Interviewer: The target is the addiction module toxin RelE from Desulfovibrionaceae: MSANEQKIIWVGSSKKDLRNQPLEVVQAVGYSLHVAQQGGCPENSEAFGQGGSGVMEISVDCKTDTYRTMYVAKLTKGVYVLHSFQKKSKKGKSTPKAEIDKVKARYKEAVDYDMK

The starting minibinder is: SLDDLTVKQMQAIFEKKASESKKAAREIMRLFYKVIARKRARAKREGDKKVLAEIKELRGLQGEFVVYNQGDNDDDDQ

Designer: All structures and binding effects here are computed estimates that only experiments could confirm.

Interviewer: What's the verdict on the first trial, Y33I+G60A+V67L?

Designer: Detrimental, by prediction. In binder helix 2, Ile33 still touches target His34 but lacks the tyrosine's hydrogen bond. In helix 3, Ala60 meets target Gln27 and Leu67 adds target Trp10, while binder Val66 loses target Ile8. The added bulk may disturb the helix's seating.

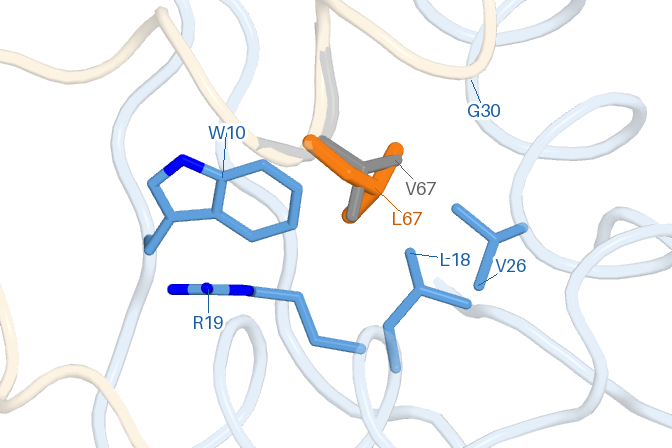
Binder swap V67L, old side chain gray and new orange, with target Trp10, Leu18, Arg19 and Val26 in blue. Only one of the repeated predictions is pictured each time, with dashes for its possible hydrogen bonds; some don't hold up in repeat predictions, and the text doesn't count them.

Interviewer: How would you classify R59K+G63N+V66I?

Designer: Strongly affinity-reducing in the model, with no reliable placement. Binder Gly63 lies close to target Gly30 and Tyr31, and binder Val66 fits among target Ile8, Gly30, Leu33 and His34. Enlarging both plausibly crowds helix 3, though the effect of replacing its Arg59 can't be separated.

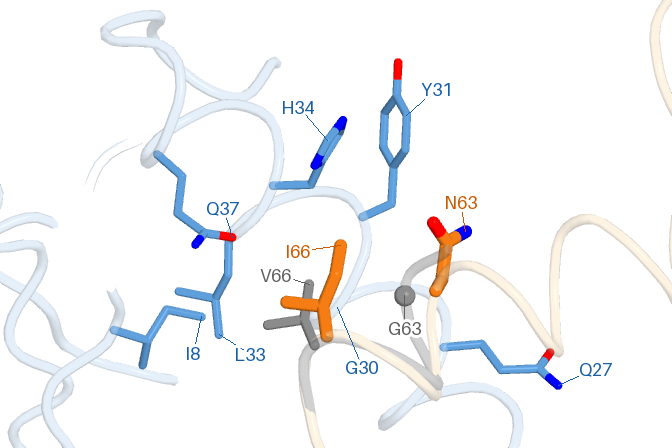
Binder swaps G63N+V66I with target Ile8, Gly30, Tyr31 and His34.

Interviewer: Would E64Y+V67Q+D72M outcompete the running best?

Designer: No, it is expected to lose badly, and its position is uncertain. Binder Val67 normally nestles against target Leu18, Arg19 and Val26, a largely greasy patch that probably disfavors polar glutamine. The swaps also remove binder Glu64, which hydrogen-bonds to target Gln27, and loop residue Asp72.

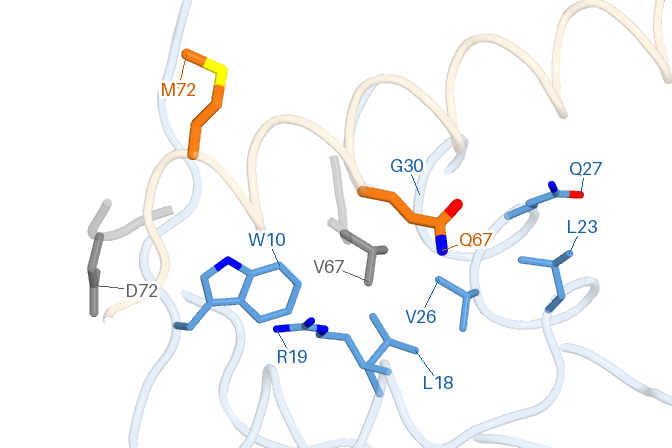
Binder swaps V67Q+D72M with target Trp10, Leu18, Arg19 and Val26.

Interviewer: What's the binding verdict on G60D+V66E?

Designer: Unfavorable: much weaker predicted binding. Binder Asp60 reaches target Gln27, but Glu66 gives up the valine's contacts with target Leu33 and His34. The binder shifts, gaining contacts elsewhere while losing hydrogen bonds to target Tyr31 and Trp10. Burying a charge in the valine's place is the likely cost.

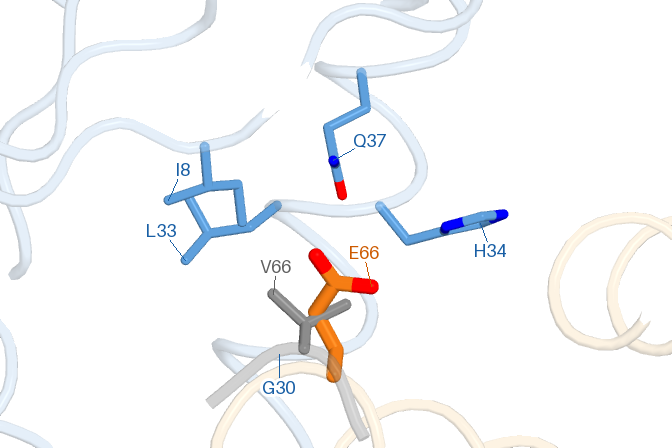
Binder swap V66E with target Ile8, Gly30, Leu33 and His34.

Interviewer: Your verdict on R59W+G63H+V66S?

Designer: Severely detrimental, as modelled, with no dependable complex to inspect. My inference is that histidine overfills the space at binder Gly63, while serine withdraws the nonpolar surface that binder Val66 offers target Ile8 and Leu33.

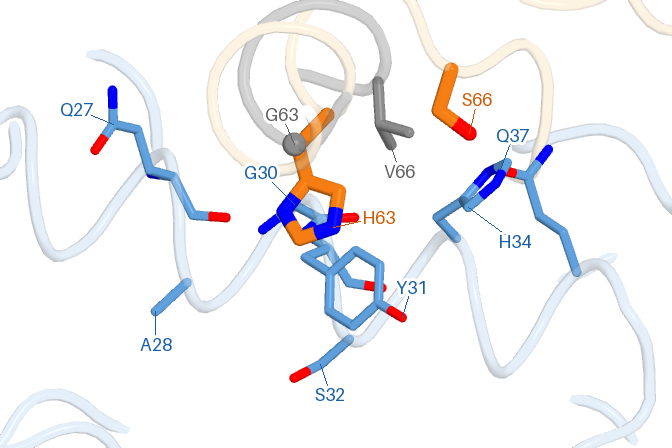
Binder swaps G63H+V66S, laid onto the earlier design's pose, with target Gln27, Gly30, Tyr31 and His34.

Interviewer: Does V66E+Q70A enhance affinity, reduce it, or neither?

Designer: It sharply reduces predicted affinity, leaving no trustworthy pose. Charge again replaces binder Val66. In the following loop, alanine cannot make the side-chain hydrogen bonds available to Gln70, a partner of target Gln37.

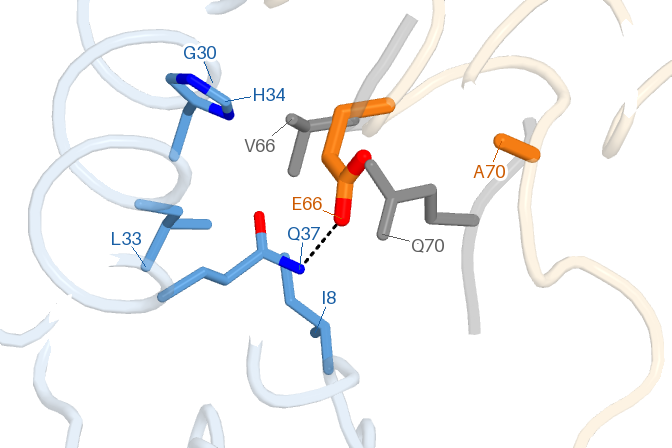
Binder swaps V66E+Q70A with target Ile8, Leu33, His34 and Gln37.

Interviewer: Would Y33H+E64Q beat the running best?

Designer: Yes, the prediction is that it would, so both swaps carry forward. Binder Gln64 keeps the glutamate's contact with target Leu23 and hydrogen bond to Gln27, so neither needs the charge. Binder His33 loses the tyrosine's hold on target His34, and binder Gln70 loses a backbone hydrogen bond with target Lys15. These contacts don't explain the gain.

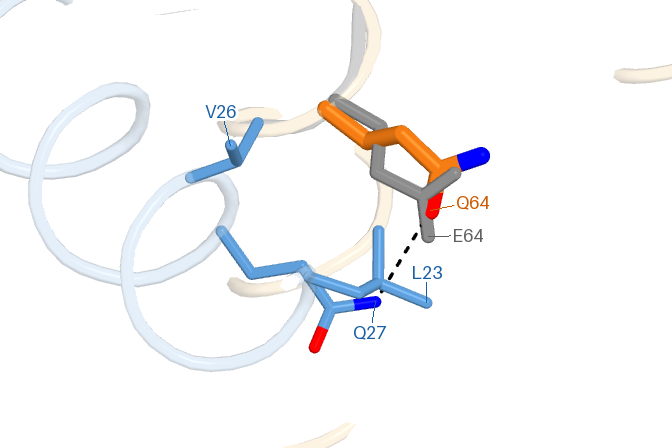
Binder swap E64Q with target Leu23, Val26 and Gln27.

Interviewer: On that background, what's the binding verdict on M29S+V67I+D77A?

Designer: Unfavorable: weaker computed binding. Binder Ile67 keeps the valine's contacts and adds target Gly30. However, Ser29 in helix 2 loses the methionine's contact with target His34, and Ala77 in the binder's tail forfeits salt bridges to target Lys15 and Arg19. Those losses may dominate.

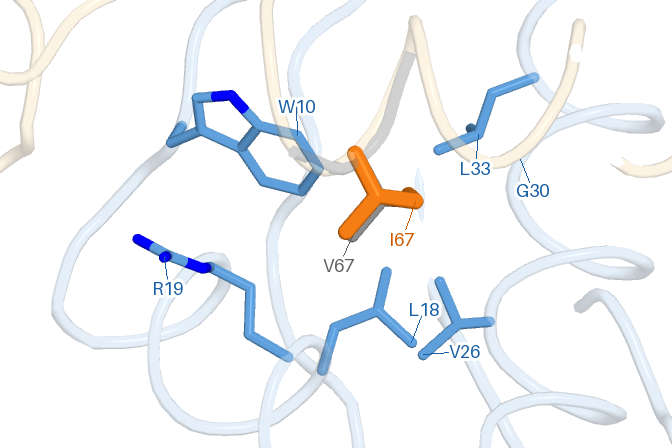
Binder swap V67I with target Trp10, Leu18, Val26 and Gly30.

Interviewer: Verdict on R59K+Q62R+D72N?

Designer: Predicted to be detrimental, although binder Arg62 gains a salt bridge to target Glu5 and a hydrogen bond to His34. Binder Lys59 and Gln70 lack the earlier hydrogen bonds to target Tyr31 and Gln37, and binder Asn72 trades backbone pairing with target Ile8 for a bond to Trp10. No single cause stands out.

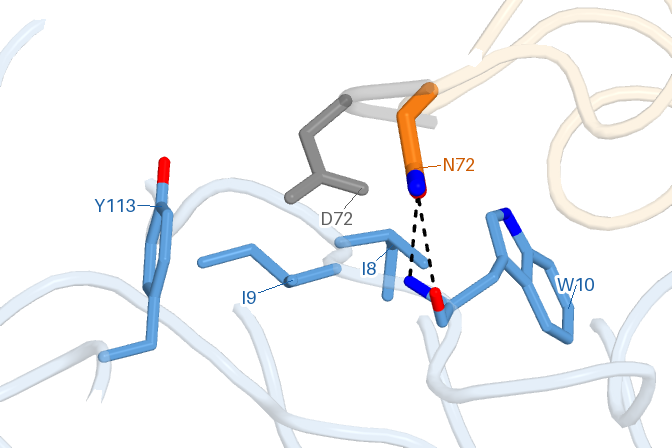
Binder swap D72N with target Ile8, Ile9 and Trp10.

Interviewer: Where would you class M29V+V67L?

Designer: Heavily affinity-reducing, by prediction, with no settled binding position. Valine may be too short to replace binder Met29 against target His34, and binder Leu67 may fit poorly beside target Trp10 and Leu18. Both leucine variants lose, but neither isolates that swap.

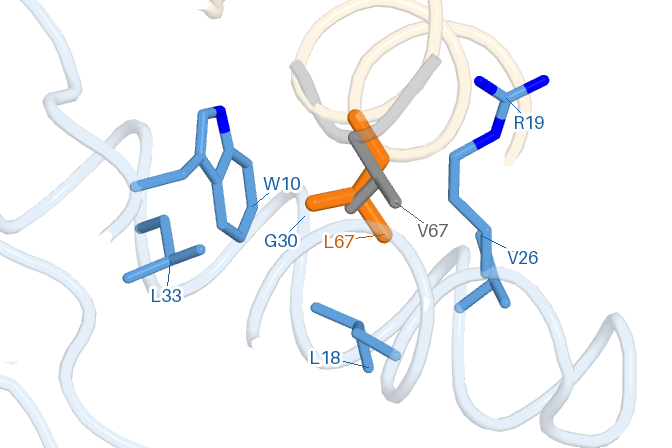
Binder swap V67L with target Trp10, Leu18, Arg19 and Val26.

Interviewer: Could V67D+Y68V+Q70D outcompete the running best?

Designer: No, it is expected to fall far behind, and it cannot be placed confidently. Binder Asp67 would bring charge into the greasy patch, where shedding water is costly. Binder Val68 also removes the ring lying against target Arg19 and Val26, and binder Asp70 may not reach target Gln37.

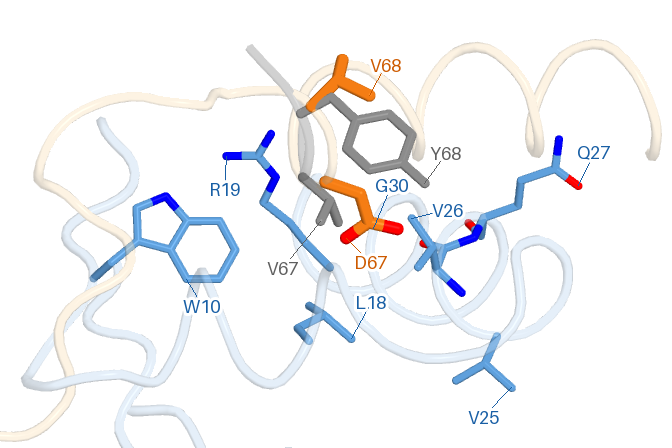
Binder swaps V67D+Y68V, laid onto the earlier design's pose, with target Trp10, Leu18, Arg19 and Val26.

Interviewer: How does binding fare with R26D+Q62R+Y68F?

Designer: Unfavorably: it is far weaker in the model. Binder Phe68 keeps the tyrosine's contacts, and Arg62 again engages target Glu5, Tyr31 and His34. In binder helix 2, Asp26 replaces an arginine that only grazes target Glu5. Charge repulsion is conceivable, but the contacts don't account for so large a drop.

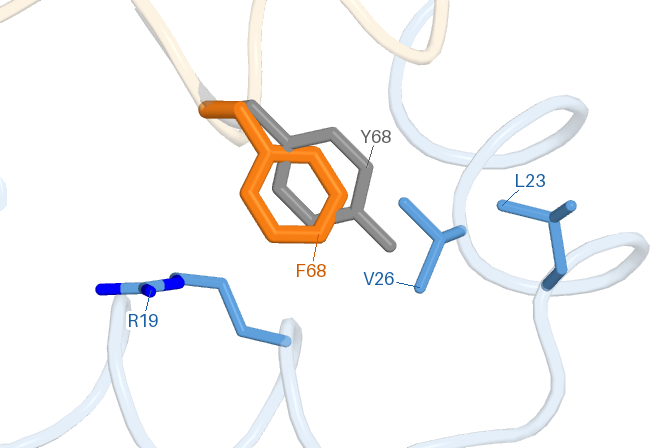
Binder swap Y68F with target Arg19, Leu23 and Val26.

Interviewer: And the verdict on Q62Y+D72V?

Designer: Neutral, as computed, so neither is kept. Binder Tyr62 leans on target His34 as binder Val66 lets go of it. Binder Val72 retains backbone pairing with target Ile8 and extends it to Trp10, so that pairing evidently doesn't require aspartate.

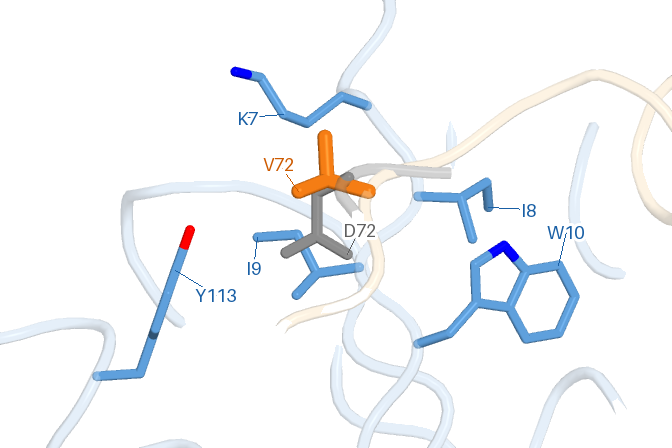
Binder swap D72V with target Lys7, Ile8, Ile9 and Trp10.

Interviewer: How do you classify M29Q+R30E?

Designer: Affinity-reducing, by prediction. Binder Gln29 preserves the contact with target His34, and neither residue at binder position 30 touches the target steadily. The contacts leave this unexplained, though the charge reversal on helix 2 could act at a distance.

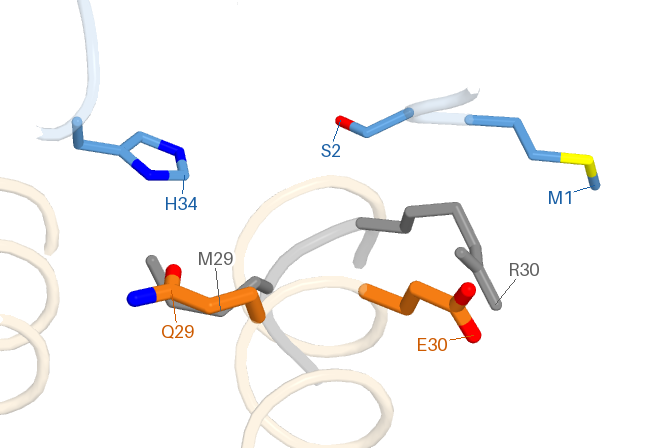
Binder swaps M29Q+R30E with target Met1, Ser2 and His34.

Interviewer: Would R30F+R59Y+D77N win against the running best?

Designer: No, it is predicted to lose. Binder Phe30 finds no steady partner, and Tyr59 rests against target Tyr31 without the arginine's hydrogen bond. Binder Asn77 drops the salt bridges to target Lys15 and Arg19. Removing that acid again accompanies a loss, suggesting this basic patch favors a negative partner.

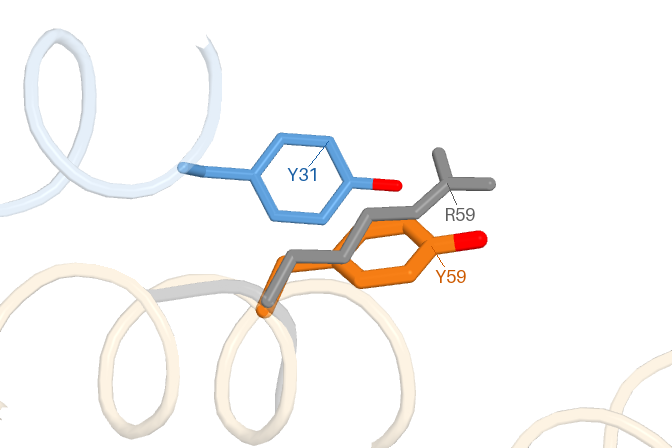
Binder swap R59Y with target Tyr31.

Interviewer: What's the binding verdict on R59Q+G60K?

Designer: Indifferent: no real predicted change, so the running best stands. Binder Gln59 reproduces the arginine's packing and hydrogen bond with target Tyr31, while binder Lys60 lies along target Gln27. Position 60 apparently has room for a long side chain.

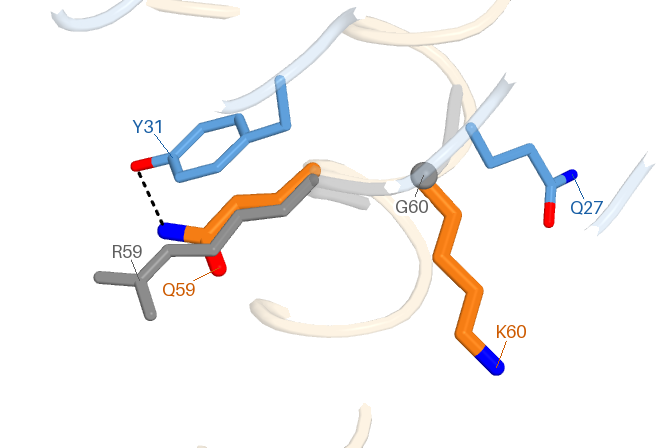
Binder swaps R59Q+G60K with target Gln27 and Tyr31.

Interviewer: Verdict on R59M+Q62I+Y68E?

Designer: Greatly beneficial in the prediction, and all three carry forward. Binder Met59 lies against target Tyr31 without a hydrogen bond, and Ile62 covers target Tyr31 and His34, which the glutamine only brushes. Binder Glu68 gives up target Val26 but adds a salt bridge to Arg19. Helix 2 joins in, with binder His33 against target Val35 and Gln38, and binder Arg40 pairing with target Glu43. Nonpolar cover for the rings and an acid for the arginine plausibly help, but no swap can take individual credit.

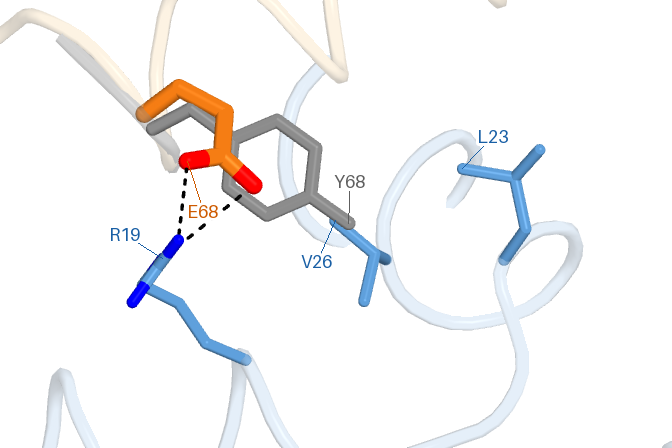
Binder swap Y68E with target Arg19, Leu23 and Val26.

Interviewer: Is E68Q+D72A affinity-enhancing, affinity-reducing or neutral?

Designer: Neutral in the model, and not kept. Binder Gln68 loses the salt bridge to target Arg19. Binder Ala72 loses the one Asp72 now makes with target Lys15, pairing through its backbone with target Ile8 instead. Either that compensates, or these salt bridges contribute little.

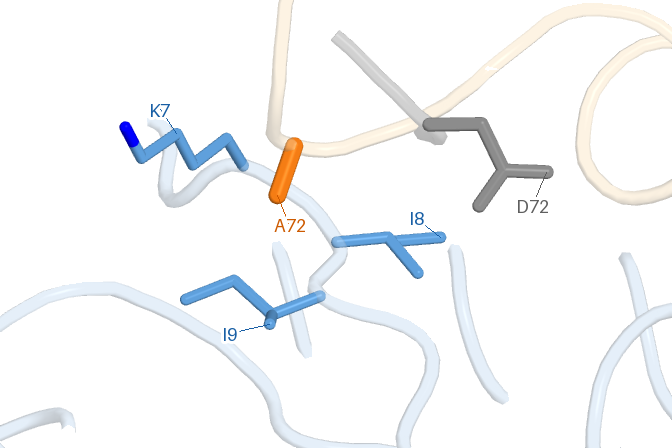
Binder swap D72A, with the old binder laid onto the new pose, beside target Lys7, Ile8 and Ile9.

Interviewer: Would R40D+Q64R outcompete the running best?

Designer: Plausibly not; they are predicted to be evenly matched, so nothing changes. Binder Asp40 loses the salt bridge to target Glu43, and binder Arg64 keeps target Leu23 but drops the hydrogen bond to Gln27. Both polar links seem dispensable.

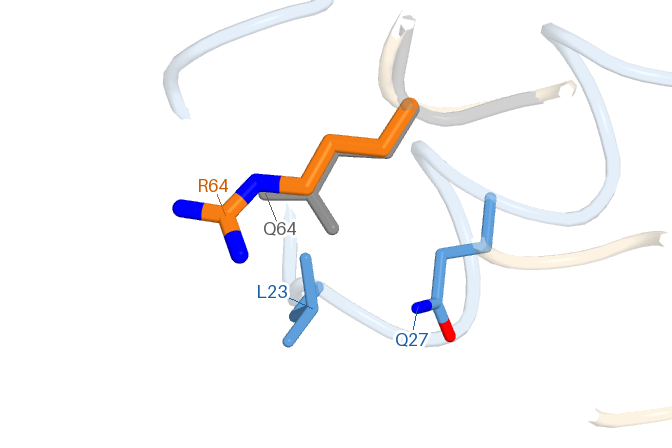
Binder swap Q64R with target Leu23 and Gln27.

Interviewer: Which design is best overall?

Designer: The one carrying Y33H+R59M+Q62I+E64Q+Y68E, predicted to be far better than the start, with a confidently modelled interface: SLDDLTVKQMQAIFEKKASESKKAAREIMRLFHKVIARKRARAKREGDKKVLAEIKELMGLIGQFVVENQGDNDDDDQ

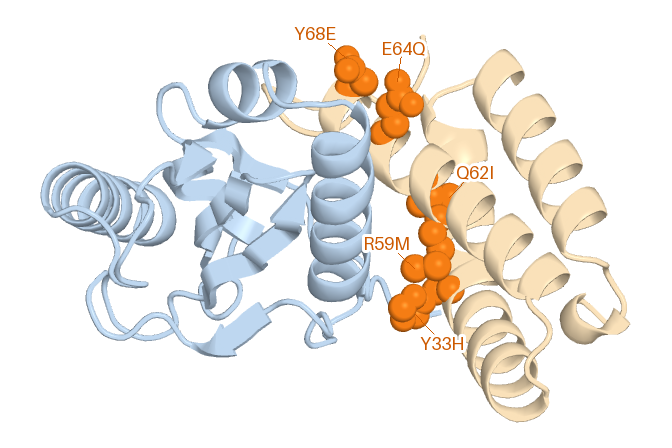
The whole final complex, target pale blue and binder pale orange, with side chains that differ from the start as orange spheres.

Interviewer: So what does this target want from a binder?

Designer: The predictions favor a snug, nonpolar face on helix 3. Binder Val66 sits against target Ile8 and Gly30, and binder Val67 against target Trp10, Leu18, Arg19 and Val26, with binder Gly63 probably allowing the close approach. Every variant altering those positions loses, though always with other swaps present, so avoid charge, polarity or extra bulk there.

Beside that core, they favor nonpolar binder Met59 and Ile62 over the target's Tyr31 and His34 patch, whereas both variants with binder Arg62 lose. Keep binder Met29 against target His34, and binder Gln70 for target Ile8, Trp10 and Gln37. Some negative charge near target Lys15 and Arg19 looks useful, though the acids at binder positions 68 and 72 can be replaced together at little predicted cost. Binder positions 40, 60 and 64 also appear tolerant, so the fit of the core seems to matter more than any one salt bridge at the rim.